# Varying an antibody Fv against HigB

Our target was the endoribonuclease HigB from Proteus vulgaris.

Target sequence: MIKSFKHKGLKLLFEKGVTSGVPAQDVDRINDRLQAIDTATEIGELNRQIYKLHPLKGDREGYWSITVRANWRITFQFINGDAYILNYEDYH

Starting Fv, numbered sequentially along each chain: VH: EVQLVQSGAEVKKPGASVKVSCKASGYNFTNYAIHWVRQAPGQGLEWIGGIVPLFGYAIYRRKFQGRVTMTADTSTSTVYMELSSLRSEDTAVYYCARPKRRLGNYWGQGTLVTVSS VL: DVQVTQSPSSLSASVGDRVTITCRSSQSDPYINLEDLLSWYLHKPGKAPQLLIYEASKRASGVPDRFSGSGSGTDFTLTISSLQPEDFATYYCMQQLYLRLTFGQGTKVEIK

The predicted pose of the binder on its target:
Amino acid sequence: MIKSFKHKGLKLLFEKGVTSGVPAQDVDRINDRLQAIDTATEIGELNRQIYKLHPLKGDREGYWSITVRANWRITFQFINGDAYILNYEDYH
Amino acid sequence: EVQLVQSGAEVKKPGASVKVSCKASGYNFTNYAIHWVRQAPGQGLEWIGGIVPLFGYAIYRRKFQGRVTMTADTSTSTVYMELSSLRSEDTAVYYCARPKRRLGNYWGQGTLVTVSS
Amino acid sequence: DVQVTQSPSSLSASVGDRVTITCRSSQSDPYINLEDLLSWYLHKPGKAPQLLIYEASKRASGVPDRFSGSGSGTDFTLTISSLQPEDFATYYCMQQLYLRLTFGQGTKVEIK
Repeated sequence: MIKSFKHKGLKLLFEKGVTSGVPAQDVDRINDRLQAIDTATEIGELNRQIYKLHPLKGDREGYWSITVRANWRITFQFINGDAYILNYEDYH
Repeated sequence: EVQLVQSGAEVKKPGASVKVSCKASGYNFTNYAIHWVRQAPGQGLEWIGGIVPLFGYAIYRRKFQGRVTMTADTSTSTVYMELSSLRSEDTAVYYCARPKRRLGNYWGQGTLVTVSS
Repeated sequence: DVQVTQSPSSLSASVGDRVTITCRSSQSDPYINLEDLLSWYLHKPGKAPQLLIYEASKRASGVPDRFSGSGSGTDFTLTISSLQPEDFATYYCMQQLYLRLTFGQGTKVEIK
């Protein structure tokens, strides 16, 4: 289950269906990935080709990344089947 | 049905390395982290590090950074912990464990590693 | 790393006594409730650690009702309501934050 968000636009979209906090072109992709994250019970369930799932290192240790579009990604911590600190960011 | 079975006891000299195995069964090995915890005589439990087999993604306690390597072999469902530059204070029972989502907490039987001159 | 402080380091009690052990984590998180990731273990010599409590207050399968956990924020408590002869052991709290685990130093419970 998704337990918390850092990104307010993701939170509004997930909790209320409000799309104004994310790029309009990304809404469907973001919703697809939020649904996958919310329903996953193990990190490997997010290992889909189009998501390009990978762990982050260094000062982002403990975070996972899945691609939405180009360099734009949803990042999150995944702990015991729950997801925390969801953010939507440009990963140049 | 989940089982974690570790390799047998080891005796090593200071400066050597030891590699302990942990074979997992009864679940989807690649998807769950496996952690290593040790207890030296007269001491408490100490976390060493953990690995997610899916990517070979390992995180080590800072104290062990540079001396420990954790690897996973998905073809045998086995995780390895290698500790190098052994000292007498590394004498301990070493456990592998799979933390779980909400149910079950599975531990290997433990492996005694003795470091003596 | 998160520091986890457990108190007391040891105690002696009689069968039937109420025993309380406390655990404090050194940091909080604005997005993660630490109680979701706080566990209590029982450990006896020659055996693997046994999970007693997970998510700060939930008993693991097969754990007797005399064991209970509570707490929030960074402060947590394990209570044994009526100590039994089989309960002498060392007890550990364990805090997970991100992928890292930290054990408290342990509390040795001795039966008089």

All structures and binding effects here were computed, and only experiments could confirm them.

## Trial 1

We began with heavy-chain Y57Q in CDR-H2. The tyrosine lay against target P55 and W64 and hydrogen-bonded to the backbone of target L56 and G62. The mutation left predicted affinity about where it was, so the starting design remained our baseline. Of those contacts, glutamine kept only P55. Gains elsewhere, such as heavy-chain F55 reaching target H54, may have compensated.

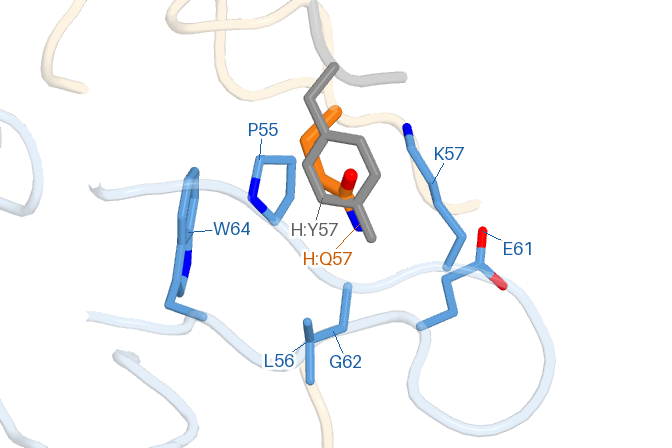
Heavy-chain Y57Q, with the old side chain gray, the new one orange, and target residues including P55, L56, G62 and W64 blue. Only one of the repeated predictions is pictured each time, with dashes for its possible hydrogen bonds; only those that persist from model to model count as bonds in the text.

## Trial 2

Light-chain I32L changed a CDR-L1 residue that rested on target Y84 and I85. For this variant, predicted affinity decreased sharply relative to the baseline, and the complex could not be modelled reliably. Leucine is about as large and hydrophobic as isoleucine, so the position of the branch probably mattered, either for fit or for the loop's shape.

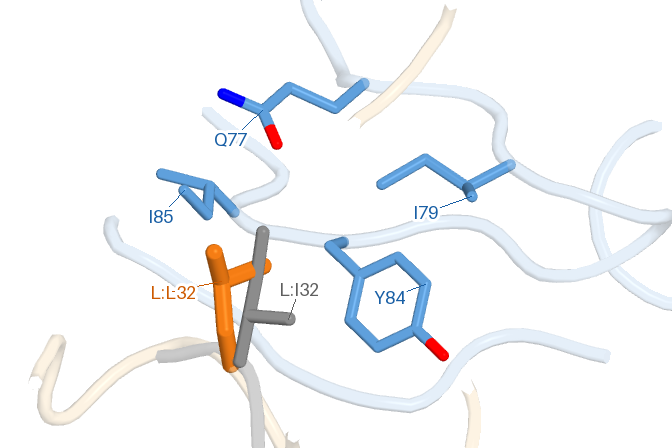
Light-chain I32L beside target Q77, I79, Y84 and I85.

## Trial 3

Light-chain Y98G removed a CDR-L3 ring that leaned on target Q77. This variant was a keeper, predicted to bind better, and became the baseline. Glycine only grazed target Q77 and I79, and light-chain L99 lost its contact with target G62, so the contacts did not explain the gain. Perhaps a smaller residue let the loop settle more easily in this background.

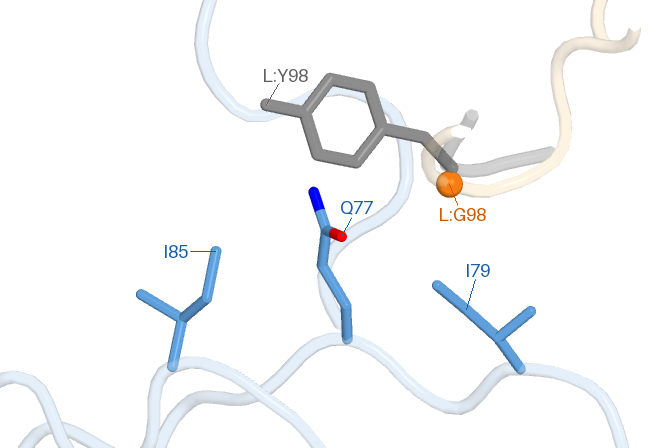
Light-chain Y98G near target Q77, I79 and I85.

## Trial 4

Heavy-chain K100H replaced a CDR-H3 lysine that had no lasting contact with the target. One would have expected this variant to bind about as tightly as the baseline, which stayed in place. Histidine hydrogen-bonded to the backbone of target T41 and lay against target N80. Polar groups give up water to form such contacts, which may have cancelled the benefit.

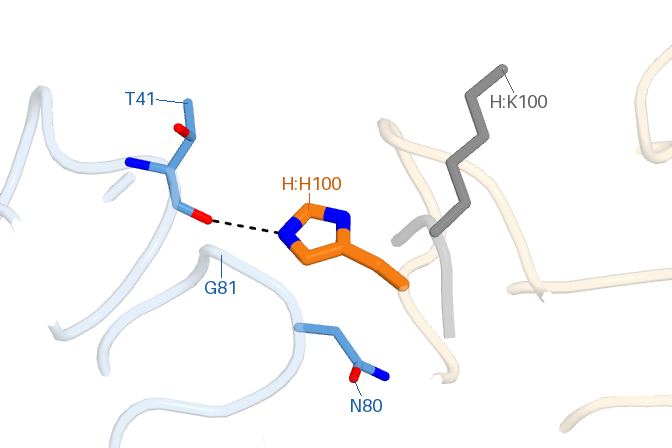
Heavy-chain K100H with target T41, N80 and G81.

## Trial 5

Here heavy-chain R101N came with light-chain Y31D and G98S. The arginine had brushed target T41 and N80, and the glycine target Q77 and I79. The tyrosine had packed against target K6 and I85, its backbone hydrogen-bonded to target S4. With these mutations introduced, predicted affinity held steady, and none was adopted.

Aspartate kept S4 and I85 but lost K6, asparagine made no stable contact, and serine touched the target only lightly. A new salt bridge from light-chain D36 to target K3 may have helped offset the losses.

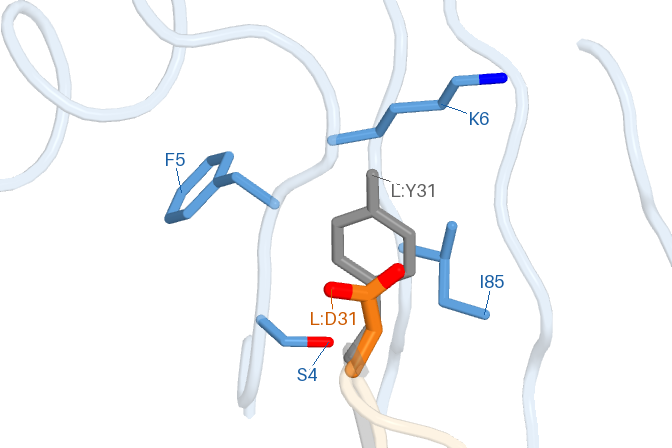
Light-chain Y31D beside target S4, F5, K6 and I85.

## Trial 6

Light-chain Y31D was next combined with light-chain Q96Y and G98A. The glutamine sat against target I79 and hydrogen-bonded to target N80, while the tyrosine and glycine had the contacts just described. The combination greatly weakened predicted affinity, and no dependable binding geometry emerged. Since the previous trial had tolerated Y31D and a small side chain at light-chain 98, suspicion fell on the bulky Q96Y, though it was not tested alone.

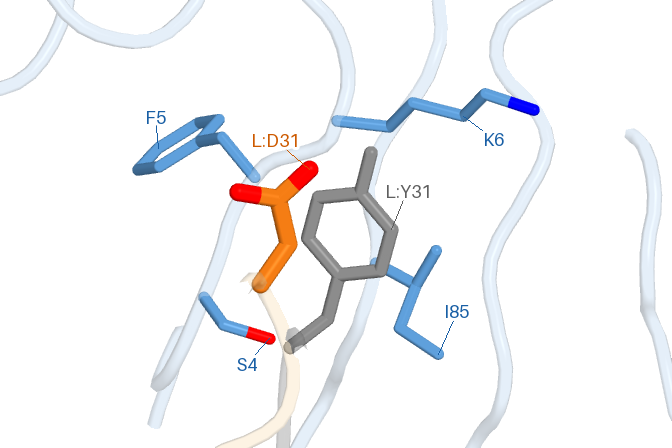
Light-chain Y31D, one of this trial's mutations, with target S4, F5, K6 and I85.

## Trial 7

Heavy-chain R101S accompanied light-chain Y31D and Q96Y. On the target, the arginine had skimmed T41 and N80, the tyrosine had met S4, K6 and I85, and the glutamine had engaged I79 and N80. This variant's computed affinity dropped far below the baseline's, again without a trustworthy structure. A ring at light-chain 96 may have crowded I79 and sacrificed the hydrogen bond to N80, although the other mutations could have contributed.

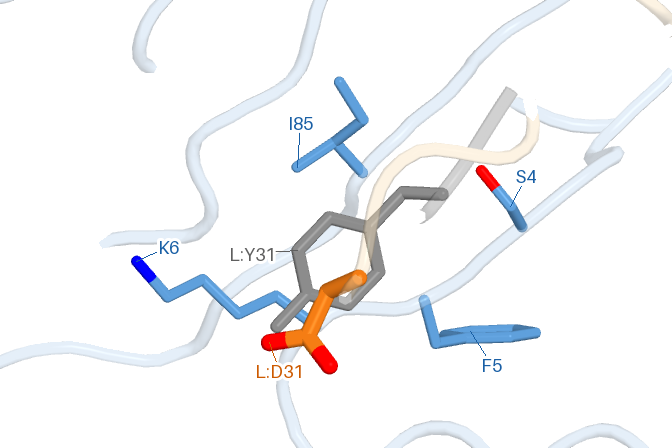
Target S4, F5, K6 and I85 around light-chain Y31D.

## Trial 8

Heavy-chain N31G and P99Q arrived with light-chain G98S. The CDR-H1 asparagine had hydrogen-bonded to target E42 and packed against E42 and G44. The proline had just reached target N80, and the glycine target Q77 and I79. This variant was one to keep, with better predicted binding, and it became the baseline.

The new glycine skimmed target E42 through G44, while heavy-chain N28 took up a hydrogen bond to E42. Glutamine settled against target N80, and serine brushed target E61, G62, Q77 and I79. Small loop adjustments may have helped, but no single mutation could take the credit.

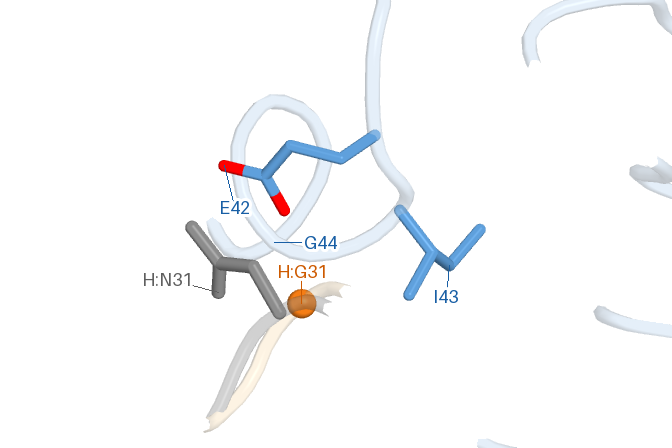
Heavy-chain N31G beside target E42, I43 and G44.

## Trial 9

Heavy-chain F55V changed a CDR-H2 phenylalanine that lay against target L53, H54, P55 and W64. One would have expected this variant to bind far more weakly than the baseline. Valine still met P55 and W64 but no longer reached L53 or H54. The likely lesson was that this patch needed a broad ring to cover it, and a small hydrophobic group fell short.

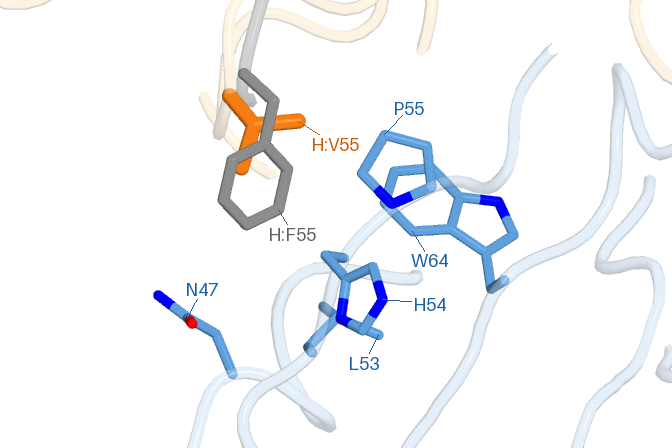
Heavy-chain F55V with target L53, H54, P55 and W64.

## Trial 10

Light-chain Y31V replaced the tyrosine that now covered target F5, K6 and I85 and bonded through its backbone to target S4. With valine introduced, predicted affinity fell steeply. The S4 bond and I85 contact survived, while F5 and K6 were lost. Reduced packing probably contributed, but aspartate had kept the same contacts in trial 5 without a net penalty. Either its companion mutations compensated, or valine's branching close to the backbone carried an extra cost.

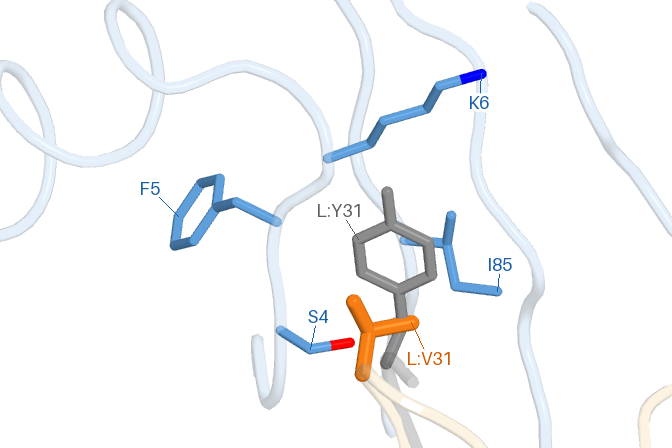
Light-chain Y31V near target S4, F5, K6 and I85.

## Trial 11

Heavy-chain R101Y was combined with light-chain I32S and Q96Y. In this baseline the arginine formed a salt bridge with target D82, close to the positive target K3. The isoleucine rested on target Y84 and I85, and the glutamine on target I79. This variant was one to drop, predicted to bind far worse, and it could not be placed on the target with confidence. Lost charge pairing, lost hydrophobic packing and added bulk were all plausible causes.

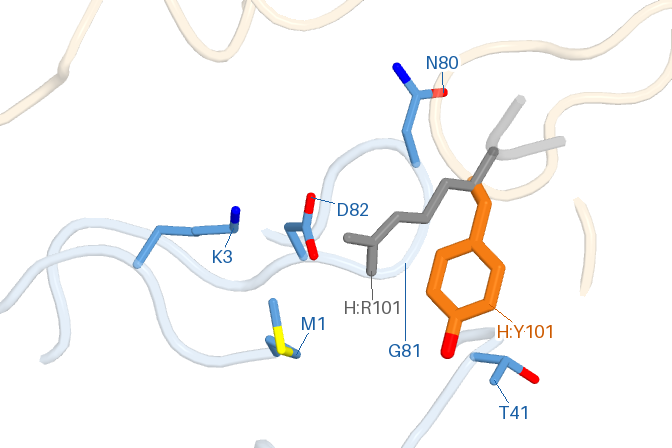
Heavy-chain R101Y with target K3, T41, N80 and D82.

## Trial 12

Heavy-chain I59T came with light-chain Y31W and L37F. The isoleucine had contacted target E61, the tyrosine target S4, F5, K6 and I85, and the leucine target I79. Together these mutations severely weakened predicted affinity and left no reliable complex to inspect. The larger light-chain rings may have overfilled the space over target I79 and I85, though the heavy-chain change could not be excluded.

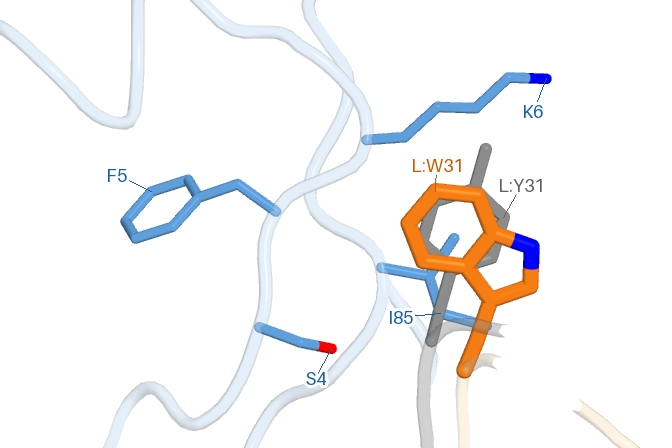
Light-chain Y31W beside target S4, F5, K6 and I85.

## Trial 13

Heavy-chain K100H and R101N were joined by light-chain L97G. Neither the lysine nor the leucine had a consistent target contact, while the arginine paired with target D82 near target K3. For this variant, predicted affinity increased slightly, making it the baseline.

Asparagine packed against target N80, histidine grazed it, and glycine grazed target I79. Heavy-chain R102 took over the salt bridge to D82, and light-chain D36 hydrogen-bonded to target Y84, although heavy-chain Y57 lost target G62 and W64. Less positive charge near K3 may have helped, but the mutations' effects could not be separated.

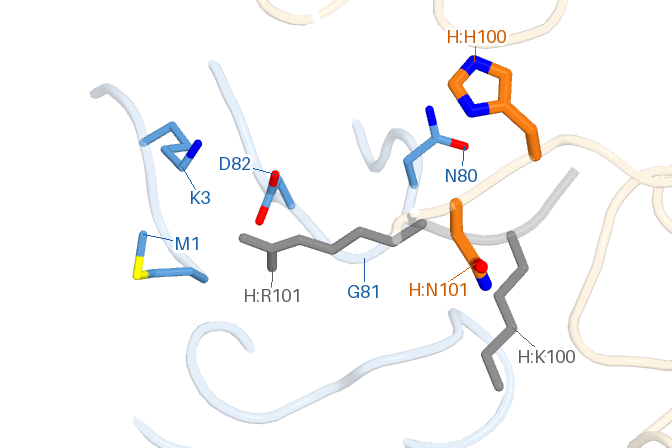
Heavy-chain R101N and K100H with target K3, N80, G81 and D82.

## Trial 14

Heavy-chain N28S and H100R came with light-chain S98G. The asparagine had hydrogen-bonded to target E42, and the histidine had brushed target N80. The serine had bonded to the backbone of target G62 and packed against G62, Q77 and I79. One would have expected binding about as tight as the baseline's, so nothing was carried forward.

Arginine lay against N80, while the new serine and glycine made only glancing contacts. Heavy-chain Y57 regained target G62 and W64, so gains and losses may have balanced.

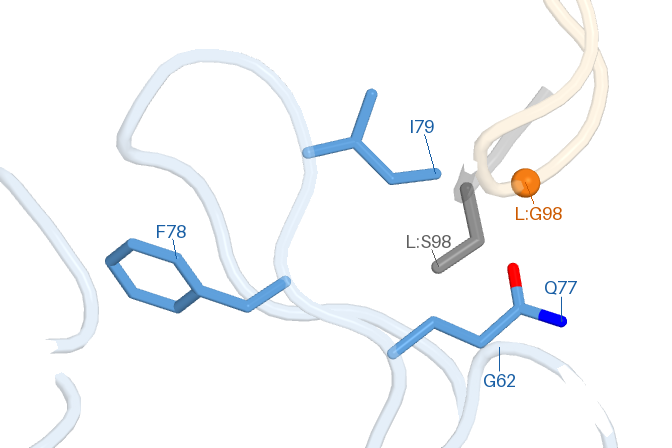
Light-chain S98G near target G62, Q77, F78 and I79.

## Trial 15

Heavy-chain H100S and R102K were combined with light-chain Y31D. The histidine had grazed target N80, the arginine had paired with target D82, and the tyrosine had met target S4, F5, K6 and I85. With these introduced, modelled affinity fell.

Lysine preserved the salt bridge, and serine's backbone bonded to N80. Aspartate, however, gave up F5 and K6, and heavy-chain N101 lost its packing against N80. Those losses may have gone uncompensated here, though trial 5 cautioned against blaming Y31D alone.

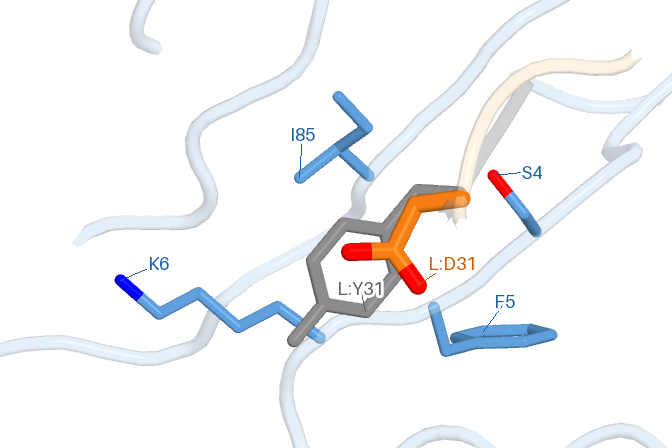
Light-chain Y31D shown with target S4, F5, K6 and I85.

## Trial 16

Heavy-chain H100G removed the histidine that lightly touched target N80. This left predicted affinity essentially as it was, and the baseline stood. Glycine's backbone hydrogen-bonded to N80, and heavy-chain L103 reached target T41. As in trial 4, the side chain at this position seemed to matter little.

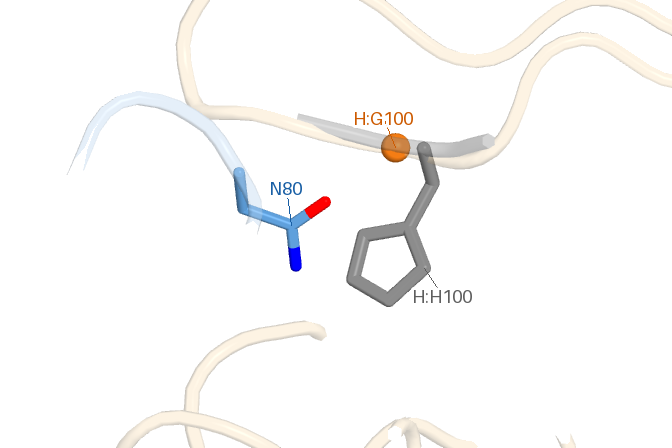
Heavy-chain H100G beside target N80.

## Trial 17

Heavy-chain N28S now appeared alone, replacing the asparagine that packed against and hydrogen-bonded to target E42. This variant's predicted affinity increased relative to the baseline, which it replaced.

Serine scarcely reached E42, so the gain was probably indirect. Heavy-chain Y57 recovered target W64 and its bond to the backbone of target G62, and heavy-chain H100 met target G81, though other contacts were lost. The accompanying mutations in trial 14 had apparently masked the benefit.

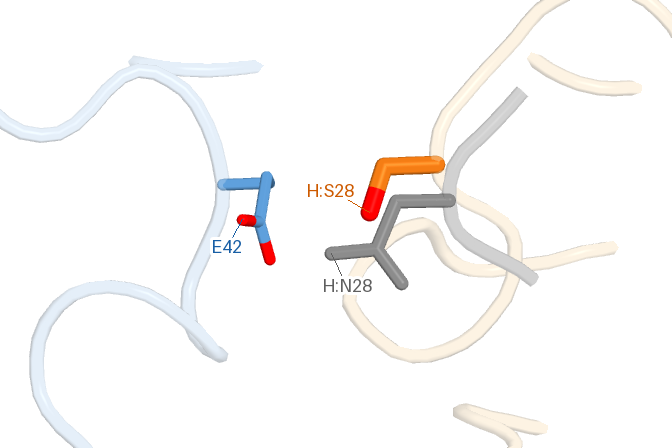
Heavy-chain N28S beside target E42.

## Trial 18

Heavy-chain Q99H exchanged a glutamine that only skimmed target N80. This variant was dropped, being predicted to bind slightly worse. Histidine skimmed N80 too, but backbone hydrogen bonds disappeared between heavy-chain G31 and target I43, and between heavy-chain N101 and N80. The ring may have nudged the loops, with new contacts elsewhere only partly compensating.

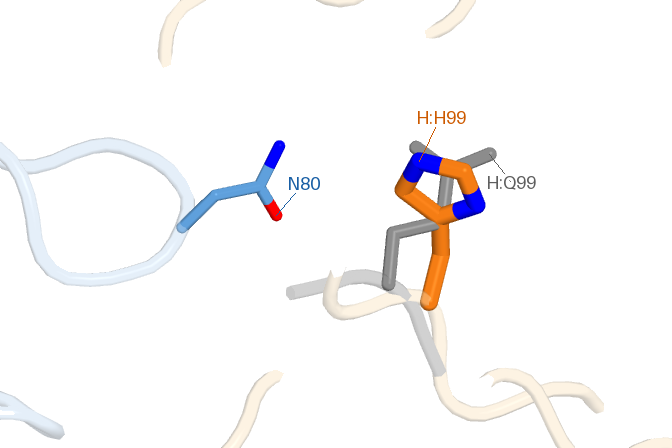
Heavy-chain Q99H near target N80.

## Trial 19

Heavy-chain Q99P with light-chain G97L and S98Y restored the starting residues at those positions. The glutamine had grazed target N80 and the glycine target I79, while the serine had engaged target G62, Q77 and I79. One would have expected this variant to bind about as tightly as the baseline, which was retained.

Proline packed against N80, leucine made no lasting contact, and tyrosine just touched Q77. New packing, including heavy-chain L103 on target T41, may have made up the difference. The advantage of a small residue at light-chain 98 thus seemed to depend on context.

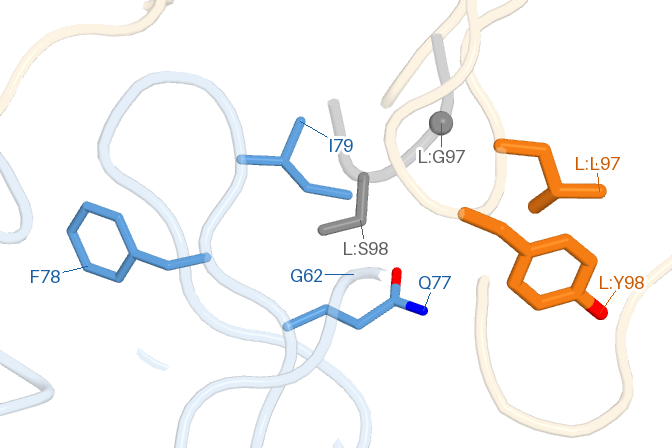
Light-chain S98Y and G97L with target G62, Q77, F78 and I79.

## What the predictions favored

The best design came from trial 17 and was predicted to bind far better than the start. It carried heavy-chain N28S, N31G, P99Q, K100H and R101N, with light-chain L97G and Y98S.

Final sequence: VH: EVQLVQSGAEVKKPGASVKVSCKASGYSFTGYAIHWVRQAPGQGLEWIGGIVPLFGYAIYRRKFQGRVTMTADTSTSTVYMELSSLRSEDTAVYYCARQHNRLGNYWGQGTLVTVSS VL: DVQVTQSPSSLSASVGDRVTITCRSSQSDPYINLEDLLSWYLHKPGKAPQLLIYEASKRASGVPDRFSGSGSGTDFTLTISSLQPEDFATYYCMQQGSLRLTFGQGTKVEIK

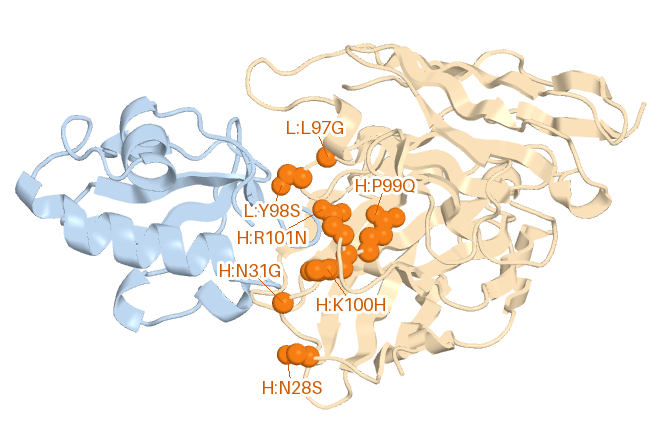
The whole final complex, with the target pale blue, the binder pale orange, and side chains that differ from the start as orange spheres.

So what did HigB want? The predictions favored well-fitted hydrophobic packing in two places. Heavy-chain F55 laid an aromatic ring over target L53, P55 and W64. Light-chain Y31, I32 and L37 supplied a ring and aliphatic side chains over target K6, I79, Y84 and I85.

Polar contacts surrounded these patches in the final model. Light-chain Q96 and heavy-chain N101 hydrogen-bonded to target N80, and the positive heavy-chain R102 and light-chain R100 paired with target D82 and E61, respectively, though none was tested alone. Serine was favored over asparagine at heavy-chain 28, a small residue sometimes helped at light-chain 98, and heavy-chain 100 was permissive.

The predictions argued against valine at heavy-chain 55 or light-chain 31, against even leucine at light-chain 32, and, from combinations only, against added bulk at light-chain 31, 37 or 96. They favored preserving the shapes of the packing residues and adjusting the loops around them.